Mutational analysis of a nanobody designed against a Chloroflexota anti-sigma factor antagonist

A valine on a helix of the target, an anti-sigma factor antagonist from Chloroflexota, lay between two tryptophans of the starting nanobody and accepted a backbone hydrogen bond from a nearby threonine. All structures and binding effects described here were model predictions, and experiments might show otherwise.

Target sequence: MKIEVETIQAPVTISVISLIGELDASNYLTLVEKAADLYQLGTRNLLIDLSQVPFMASSGLVAFHRVALIMREESPAESEDQWNPMRAIAHEVQSESGQDRHCKLLNPQSRVAQTLQVTGFDKILAIYFDREEALASFS

Starting nanobody sequence: EVQLVESGGGLVQAGGSLRLSCVASGIDVSERIMAWYRQPPGNERDWVATIWAEAEFYADSVKGRFTVSRDNAKNTLYLQMNSLEPEDTATYYCWDLDYYIWGQGTLVTVSS

Co-folded model of the target and the binder:
């Protein structure tokens, strides 16, 4: 899996992370590490472009959740080490507490979009199918 | 080799109940994201219910009537279907997210 980053200086700073290839247990931590690096460089708003991701395993849900925790200023290591991450995600989906303001998803392909919908993950992170609409949503 | 085998389908009168089973081999059903789908005759496959961890999610059309569960000792996923309606007539499939595999399906026919 390749990761490409573009930083946009609109009214707010947004980092756009483009994932290229399959997202699974062998590589999902690479995304988490990239998000942590961007956070340390000042990024607080993150858009994950999924248009080039043909397949995502359940570990992709873990990656997106950890990225969202990073952008909320929560320790990803403390949360991940102390909890079963899949159980933590399921509880958050069931809580219906609302979508994250700082981390959003863009252009999932049909198979990945279906996975996000049937797990209710779209209740945690907003999903956009238009880049300009997604970027505008951060302000 | 990962396999999912559905069973328990059949003919039932409206208002009746059935329990479908999905026996897995090659994977352990505990803690997995698994789902039931159904394909009505001549239509697309529709999502019915998802189970992962202790969470259960249902399509609006089956809420309150259907219950998804699993028995880890038998490595089996279940769908309990109550208050069946003719609209529930379909071939029902078990599904695993990570392997993205389907069983062969089990036919449920609900007569009026």
């Amino acid at each position: 899996m390749k990761i490409e980053v573009e930083t946009i200086q609109a009214p707010v700073t947004i980092s756009v992370i483009s994932l290229i290839g399959e997202l699974d247990a062998s590589n999902y931590l690479t995304l988490v590490e990239k998000a942590a690096d961007l956070y340390q460089l000042g990024t607080r708003n993150l858009l994950i472009d999924l248009s080039q991701v043909p397949f995502m395993a359940s570990s992709g849900l873990v990656a997106f959740h950890r990225v969202a925790l990073i952008m909320r200023e929560e320790s990803p290591a403390e949360s991940e080490d102390q909890w079963n991450p899949m159980r933590a995600i399921a509880h958050e989906v069931q809580s219906e507490s609302g979508q994250d303001r700082h981390c959003k998803l863009l252009n999932p392909q049909s198979r990945v979009a279906q996975t996000l919908q049937v797990t209710g993950f779209d209740k945690i992170l907003a999903i956009y199918f238009d880049r300009e609409e997604a970027l505008a949503s951060f302000s | 080799e990962v396999q999912l085998v559905e069973s328990g389908g059949g003919l039932v009168q409206a208002g009746g109940s059935l329990r479908l089973s999905c026996v897995a081999s090659g994977i352990d059903v505990s803690e997995r994201i698994m789902a039931w789908y159904r394909q009505p005759p001549g239509n697309e496959r529709d999502w019915v219910a998802t189970i992962w961890a202790e969470a259960e999610f249902y399509a609006d059309s089956v809420k309150g009537r259907f219950t998804v569960s699993r028995d880890n000792a038998k490595n089996t996923l279940y769908l309990q279907m109550n208050s069946l309606e003719p609209e529930d007539t379909a071939t029902y499939y078990c599904w695993d997210l990570d392997y993205y595999i389907w069983g062969q399906g089990t036919l449920v026919t609900v007569s009026s």

Residues were numbered sequentially along each chain, not by an antibody scheme. All mutations were in the nanobody. Each mutant was built on and compared with the template, meaning the best design up to that point.

Our calculations indicated that F57Y with Y100M disfavored complex formation. In CDR2, Phe57 had rested against target Val93 and Gln94, whereas tyrosine retained only Val93. In CDR3, Met100 kept the contact of Tyr100 with target Arg111 and added Phe55. Contacts from nanobody Trp95 to target Val118 and from Leu97 to target Ala57 also disappeared, and neither mutation could be blamed alone.

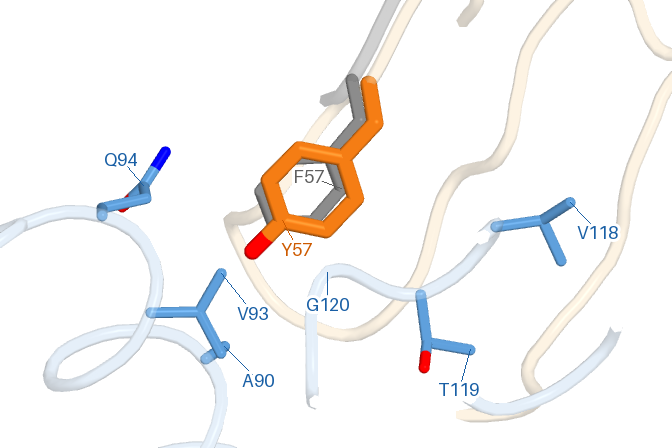
F57Y, with the old side chain in gray, the new one in orange and target residues, including Val93 and Gln94, in blue. Throughout, dashed lines are the polar contacts of just the one model drawn; the text goes by what most predictions agree on, which may be fewer bonds.

What T50H and L97F together did was sharply reduce predicted binding. Thr50 in CDR2 had hydrogen-bonded to the backbone of target Val118, and Leu97 in CDR3 had lain against target Ala57, Ser58 and Thr115. The mutant could not be placed reliably on the target, perhaps because the rings were too bulky.

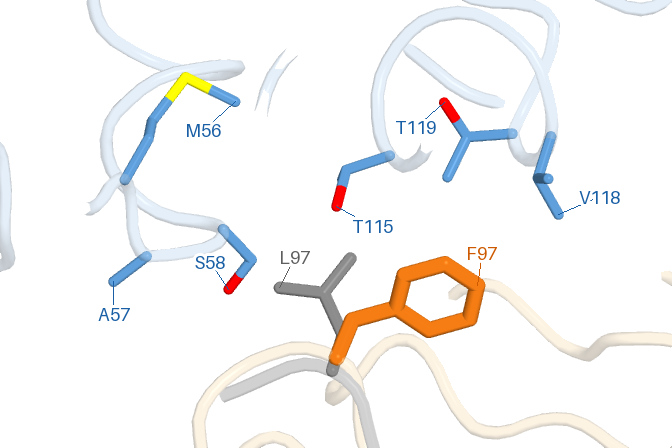
L97F beside target Ala57, Ser58 and Thr115.

According to the prediction, D98G made the nanobody far worse at holding the target. Asp98 in CDR3 had hydrogen-bonded to both the backbone and the side chain of target Ser58, and no dependable binding mode remained without it. Glycine probably removed a polar anchor and may also have loosened the loop.

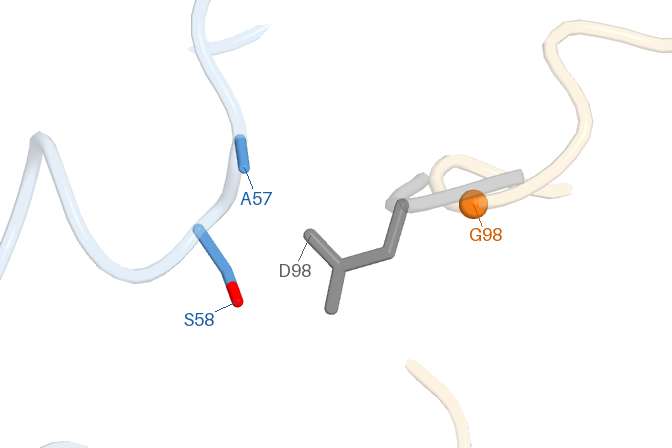
D98G beside target Ala57 and Ser58.

With T50P, the template was predicted to remain the better binder. Proline touched target Val118 but, lacking a hydroxyl, could not replace the threonine's hydrogen bond, a likely cause of the decline. Nanobody Glu56 gained a backbone hydrogen bond to target Gln94, while Ile33 lost target Thr119 and Ala55 lost Gln94.

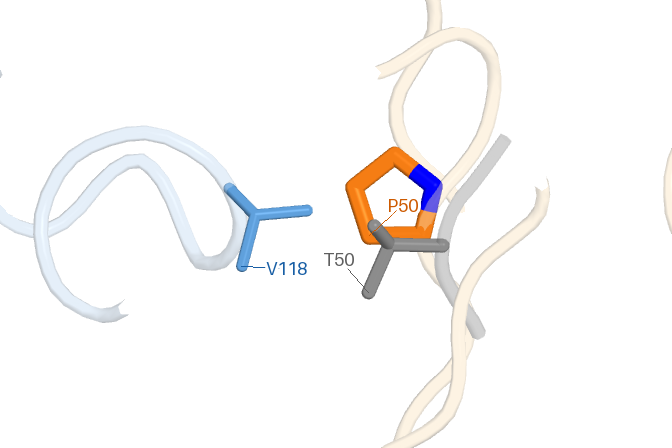
T50P beside target Val118.

Our calculations indicated that I33K with L97Q strongly disfavored complex formation. Ile33 in CDR1 had contacted target Met86 and Thr119, near the patch covered by Leu97. The mutant's orientation was uncertain, plausibly because charged or polar groups are costly to bury where aliphatic side chains had fitted.

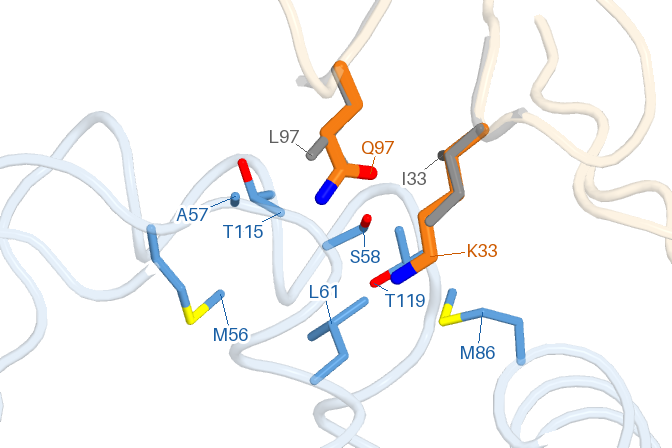
L97Q and I33K, laid onto the earlier design's pose, near target Ser58, Met86, Thr115 and Thr119.

The effect of F57R was to boost predicted binding, and this mutant became the template. Arginine left target Val93 and Gln94 to lie along Thr119 and Gly120 and hydrogen-bond to the backbone of Gln117. Nanobody Ala55 gained target Ala90, while Trp95 lost target Val118 and Leu97 lost target Ala57. A flexible side chain reaching Thr119 seemed to suit the site, despite bringing a positive charge close to target Lys123.

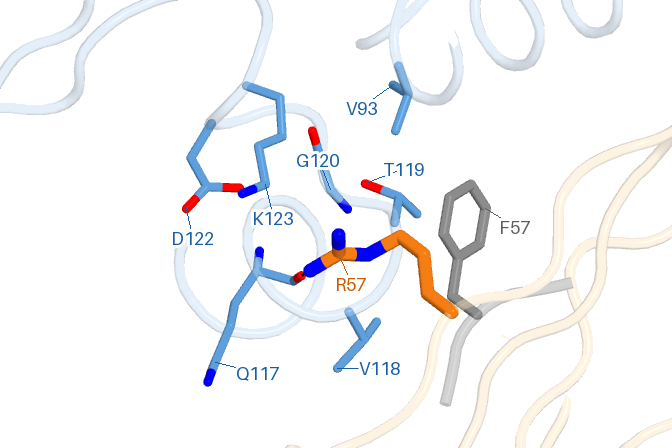
F57R among target Val93, Gln117, Thr119, Gly120 and Lys123.

According to the prediction, I33T with T50N left the nanobody much less able to hold the target. No trustworthy complex emerged. Threonine offered less nonpolar surface to target Met86 and Thr119 than Ile33 had, and asparagine may not have reproduced the close fit and hydrogen bond of Thr50 at target Val118.

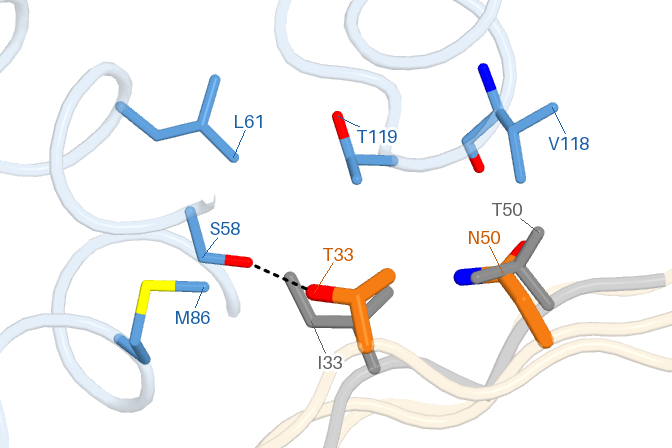
I33T and T50N near target Met86, Val118 and Thr119.

Against T50D with Y100L, the template was expected to be by far the better binder. The contacts of Thr50 with target Val118 and of Tyr100 with target Arg111 gave way to an ill-defined arrangement. Aspartate is a poor partner for a backbone carbonyl and a nonpolar side chain, although the pair did not isolate its effect.

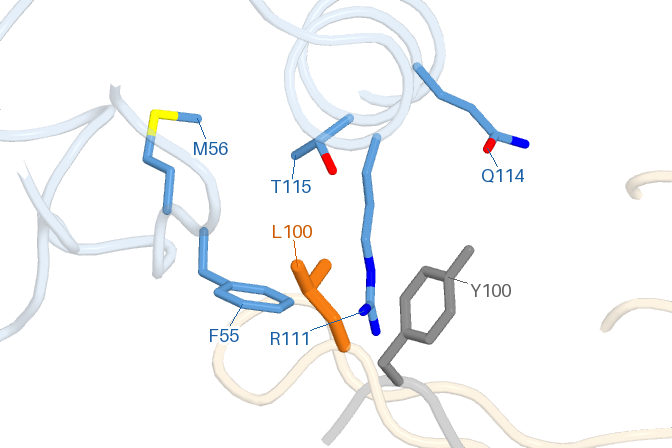
Y100L near target Phe55 and Arg111.

Our calculations indicated that R57L favored complex formation, and it was carried into the template. Leucine kept the contact with target Thr119 but gave up Gly120 and the hydrogen bond to Gln117. Nanobody Trp95 regained target Val118, and Tyr37 lost target Gln114. Relief of the repulsion from target Lys123 may have outweighed the lost hydrogen bond.

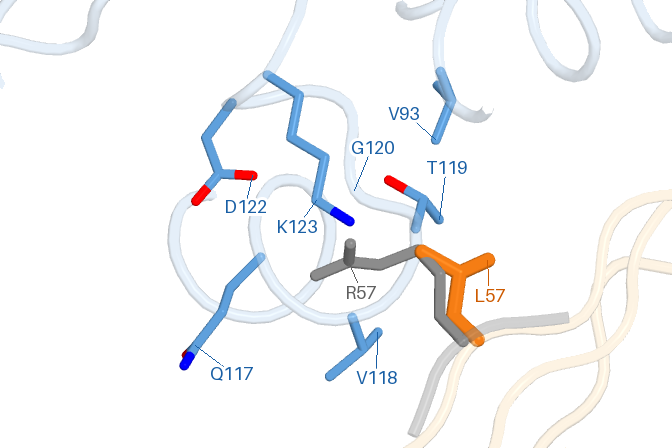
R57L near target Gln117, Thr119 and Lys123.

Together, T50I and L57N reduced predicted binding. Ile50 still touched target Val118 but made no hydrogen bond, while Asn57 exchanged the leucine's contact with target Thr119 for a hydrogen bond to the Val118 backbone. Nanobody Tyr100 gained a hydrogen bond to target Arg111, and Trp95 lost Val118. The new polar contacts apparently did not repay the losses.

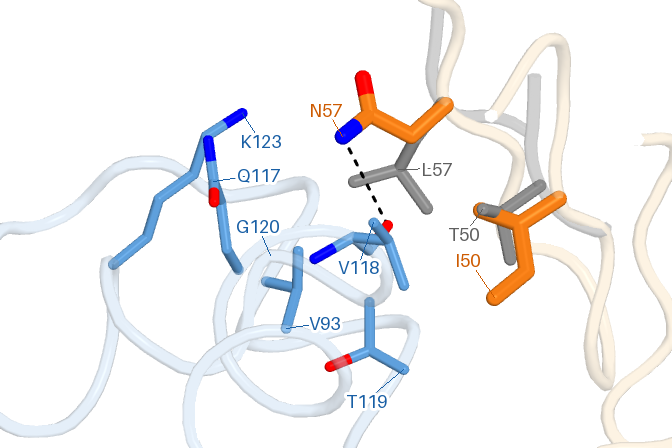
L57N and T50I near target Val118 and Thr119.

According to the prediction, I33R with D98F greatly weakened the nanobody's hold on the target, and its position could not be established. Arginine put a long, charged side chain where Ile33 had met target Met86 and Thr119. Phenylalanine, like glycine earlier, could not supply the side-chain hydrogen bonding of Asp98 to target Ser58.

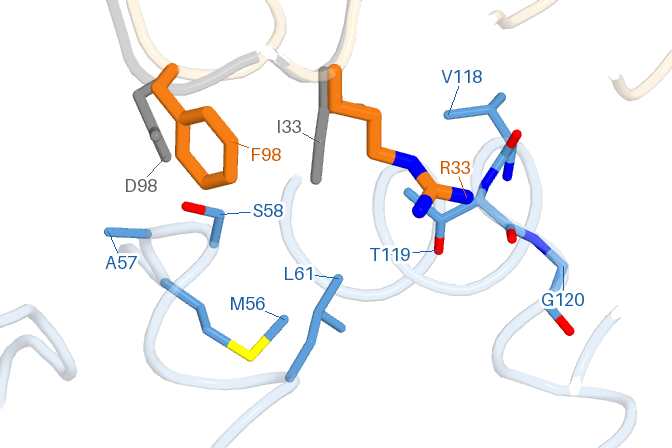
I33R and D98F, laid onto the earlier design's pose, near target Ser58, Leu61 and Thr119.

With A55L, the template was roughly matched in predicted binding and was retained. This CDR2 leucine kept the alanine's contacts with target Ala90 and Gln94 and extended to Val93. Nanobody Tyr37 touched target Gln114, and Glu54 formed a salt bridge with target Arg87. The contacts did not explain why these additions brought no gain.

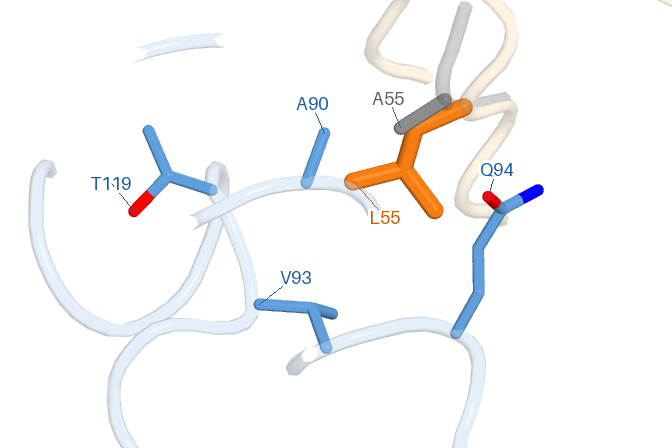
A55L beside target Ala90, Val93 and Gln94.

Our calculations indicated that T50I alone strongly disfavored complex formation, leaving no credible placement. Isoleucine shares the branching of threonine but is larger and lacks the hydroxyl, which again pointed to the hydrogen bond with target Val118. The milder decline alongside L57N may have reflected Asn57 bonding to that backbone instead.

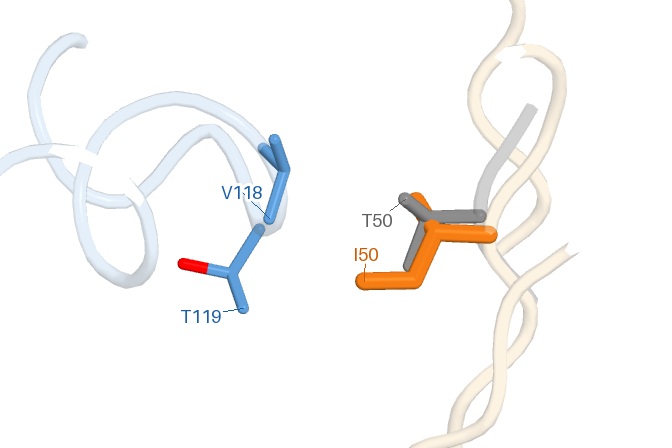
T50I beside target Val118 and Thr119.

What I33P with L97Y did was cut predicted binding severely. The contacts of Ile33 with target Met86 and Thr119, and of Leu97 with target Ser58 and Thr115, had no reliably modelled replacements. Proline may have distorted the end of CDR1, or tyrosine may have crowded the leucine's site.

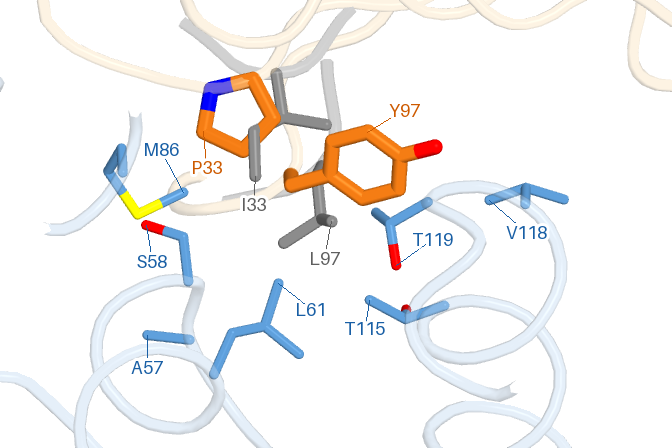
L97Y and I33P near target Ser58, Met86, Thr115 and Thr119.

According to the prediction, W52F with Y100D made the nanobody far better at holding the target, and both entered the template. In CDR2, Phe52 kept the tryptophan's contacts with target Ile89, Ala90 and Thr119 but lost Met86 and a hydrogen bond to the Thr119 backbone. Asp100 formed a salt bridge with target Arg111, which tyrosine had only leaned against, and nanobody Trp95 lost target Val118. A better-fitting ring, the charge pair or both could have been responsible.

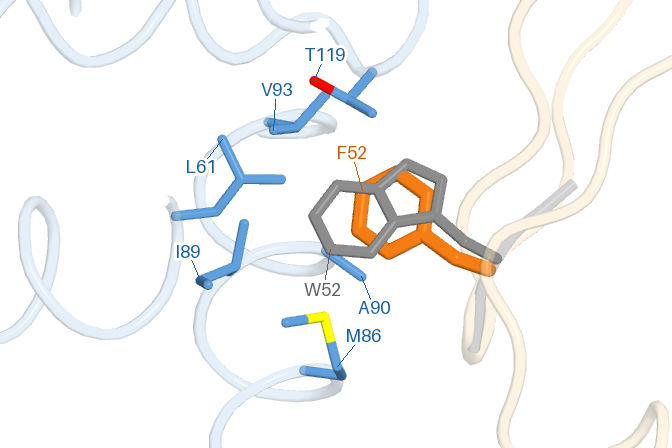
W52F among target Met86, Ile89, Ala90 and Thr119.

When F52W and L57F restored the original aromatic residues, the template was predicted to be much the better binder. Trp52 regained target Met86, while Phe57 touched target Val93 and Gln94 rather than the Val93 and Thr119 that leucine now covered. Nanobody Glu31 gained a salt bridge with target Arg87, and Ala55 lost target Ala90. The larger rings may have seated CDR2 less well, although their effects were not separated.

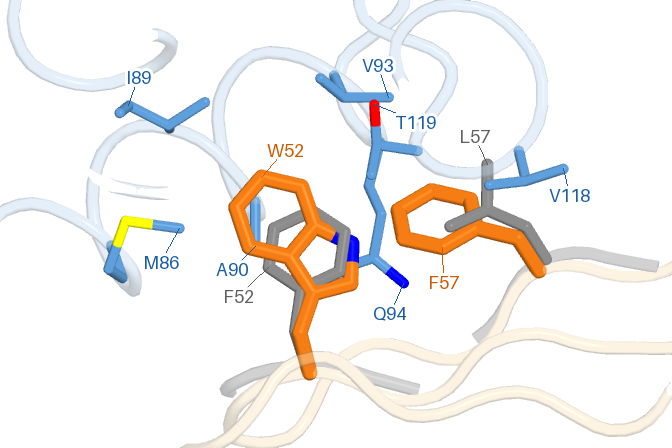
F52W and L57F near target Met86, Val93, Gln94 and Thr119.

Our calculations indicated that D100L was about neutral toward complex formation, so Asp100 stayed. Leucine traded the salt bridge with target Arg111 for contact with target Phe55, and nanobody Asp98 gained target Ala57. The salt bridge thus seemed replaceable. This suggested that the earlier large gain owed more to W52F or to removing Tyr100, and that T50D had driven the decline of the T50D and Y100L mutant.

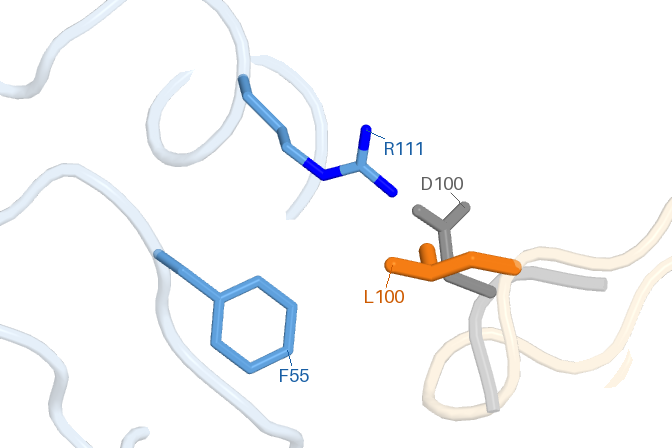
D100L beside target Phe55 and Arg111.

The best design overall carried W52F, F57L and Y100D. Its interface was modelled with confidence, and it was predicted to bind far better than the starting nanobody.

Final nanobody sequence: EVQLVESGGGLVQAGGSLRLSCVASGIDVSERIMAWYRQPPGNERDWVATIFAEAELYADSVKGRFTVSRDNAKNTLYLQMNSLEPEDTATYYCWDLDYDIWGQGTLVTVSS

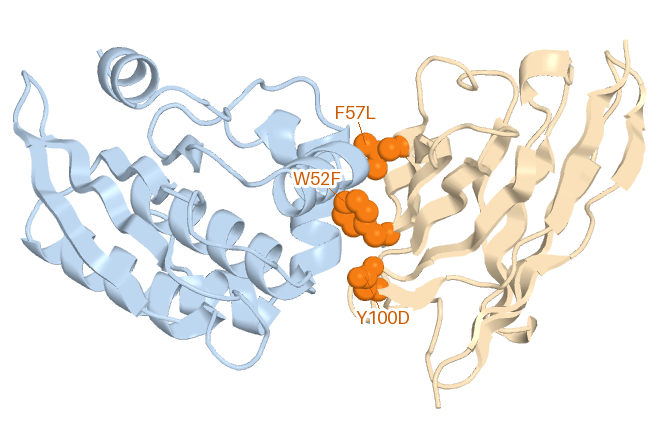
The final complex, with the target in pale blue, the nanobody in pale orange and side chains differing from the start as orange spheres.

The predictions favored a nanobody with two polar anchors: Thr50 at the backbone of target Val118, beside framework Trp47, and Asp98 at target Ser58. Single mutations at either position lowered predicted binding. Around these anchors, the preferred side chains were nonpolar and of moderate size, with Phe52 against target Ile89, Ala90 and Thr119, and Leu57 against target Val93 and Thr119. Ile33, facing target Met86 and Thr119, and Leu97, facing target Ala57, Ser58 and Thr115, also appeared worth keeping, although they were changed only in pairs. Position 55 accepted alanine or leucine, and position 100 accepted aspartate toward target Arg111 or leucine toward target Phe55.

The predictions argued against replacing either anchor, placing charged, polar or proline residues at position 33, placing aromatic or polar residues at 97, or combining tryptophan at 52 with phenylalanine at 57. Near target Lys123, they preferred an uncharged aliphatic side chain to a positive one.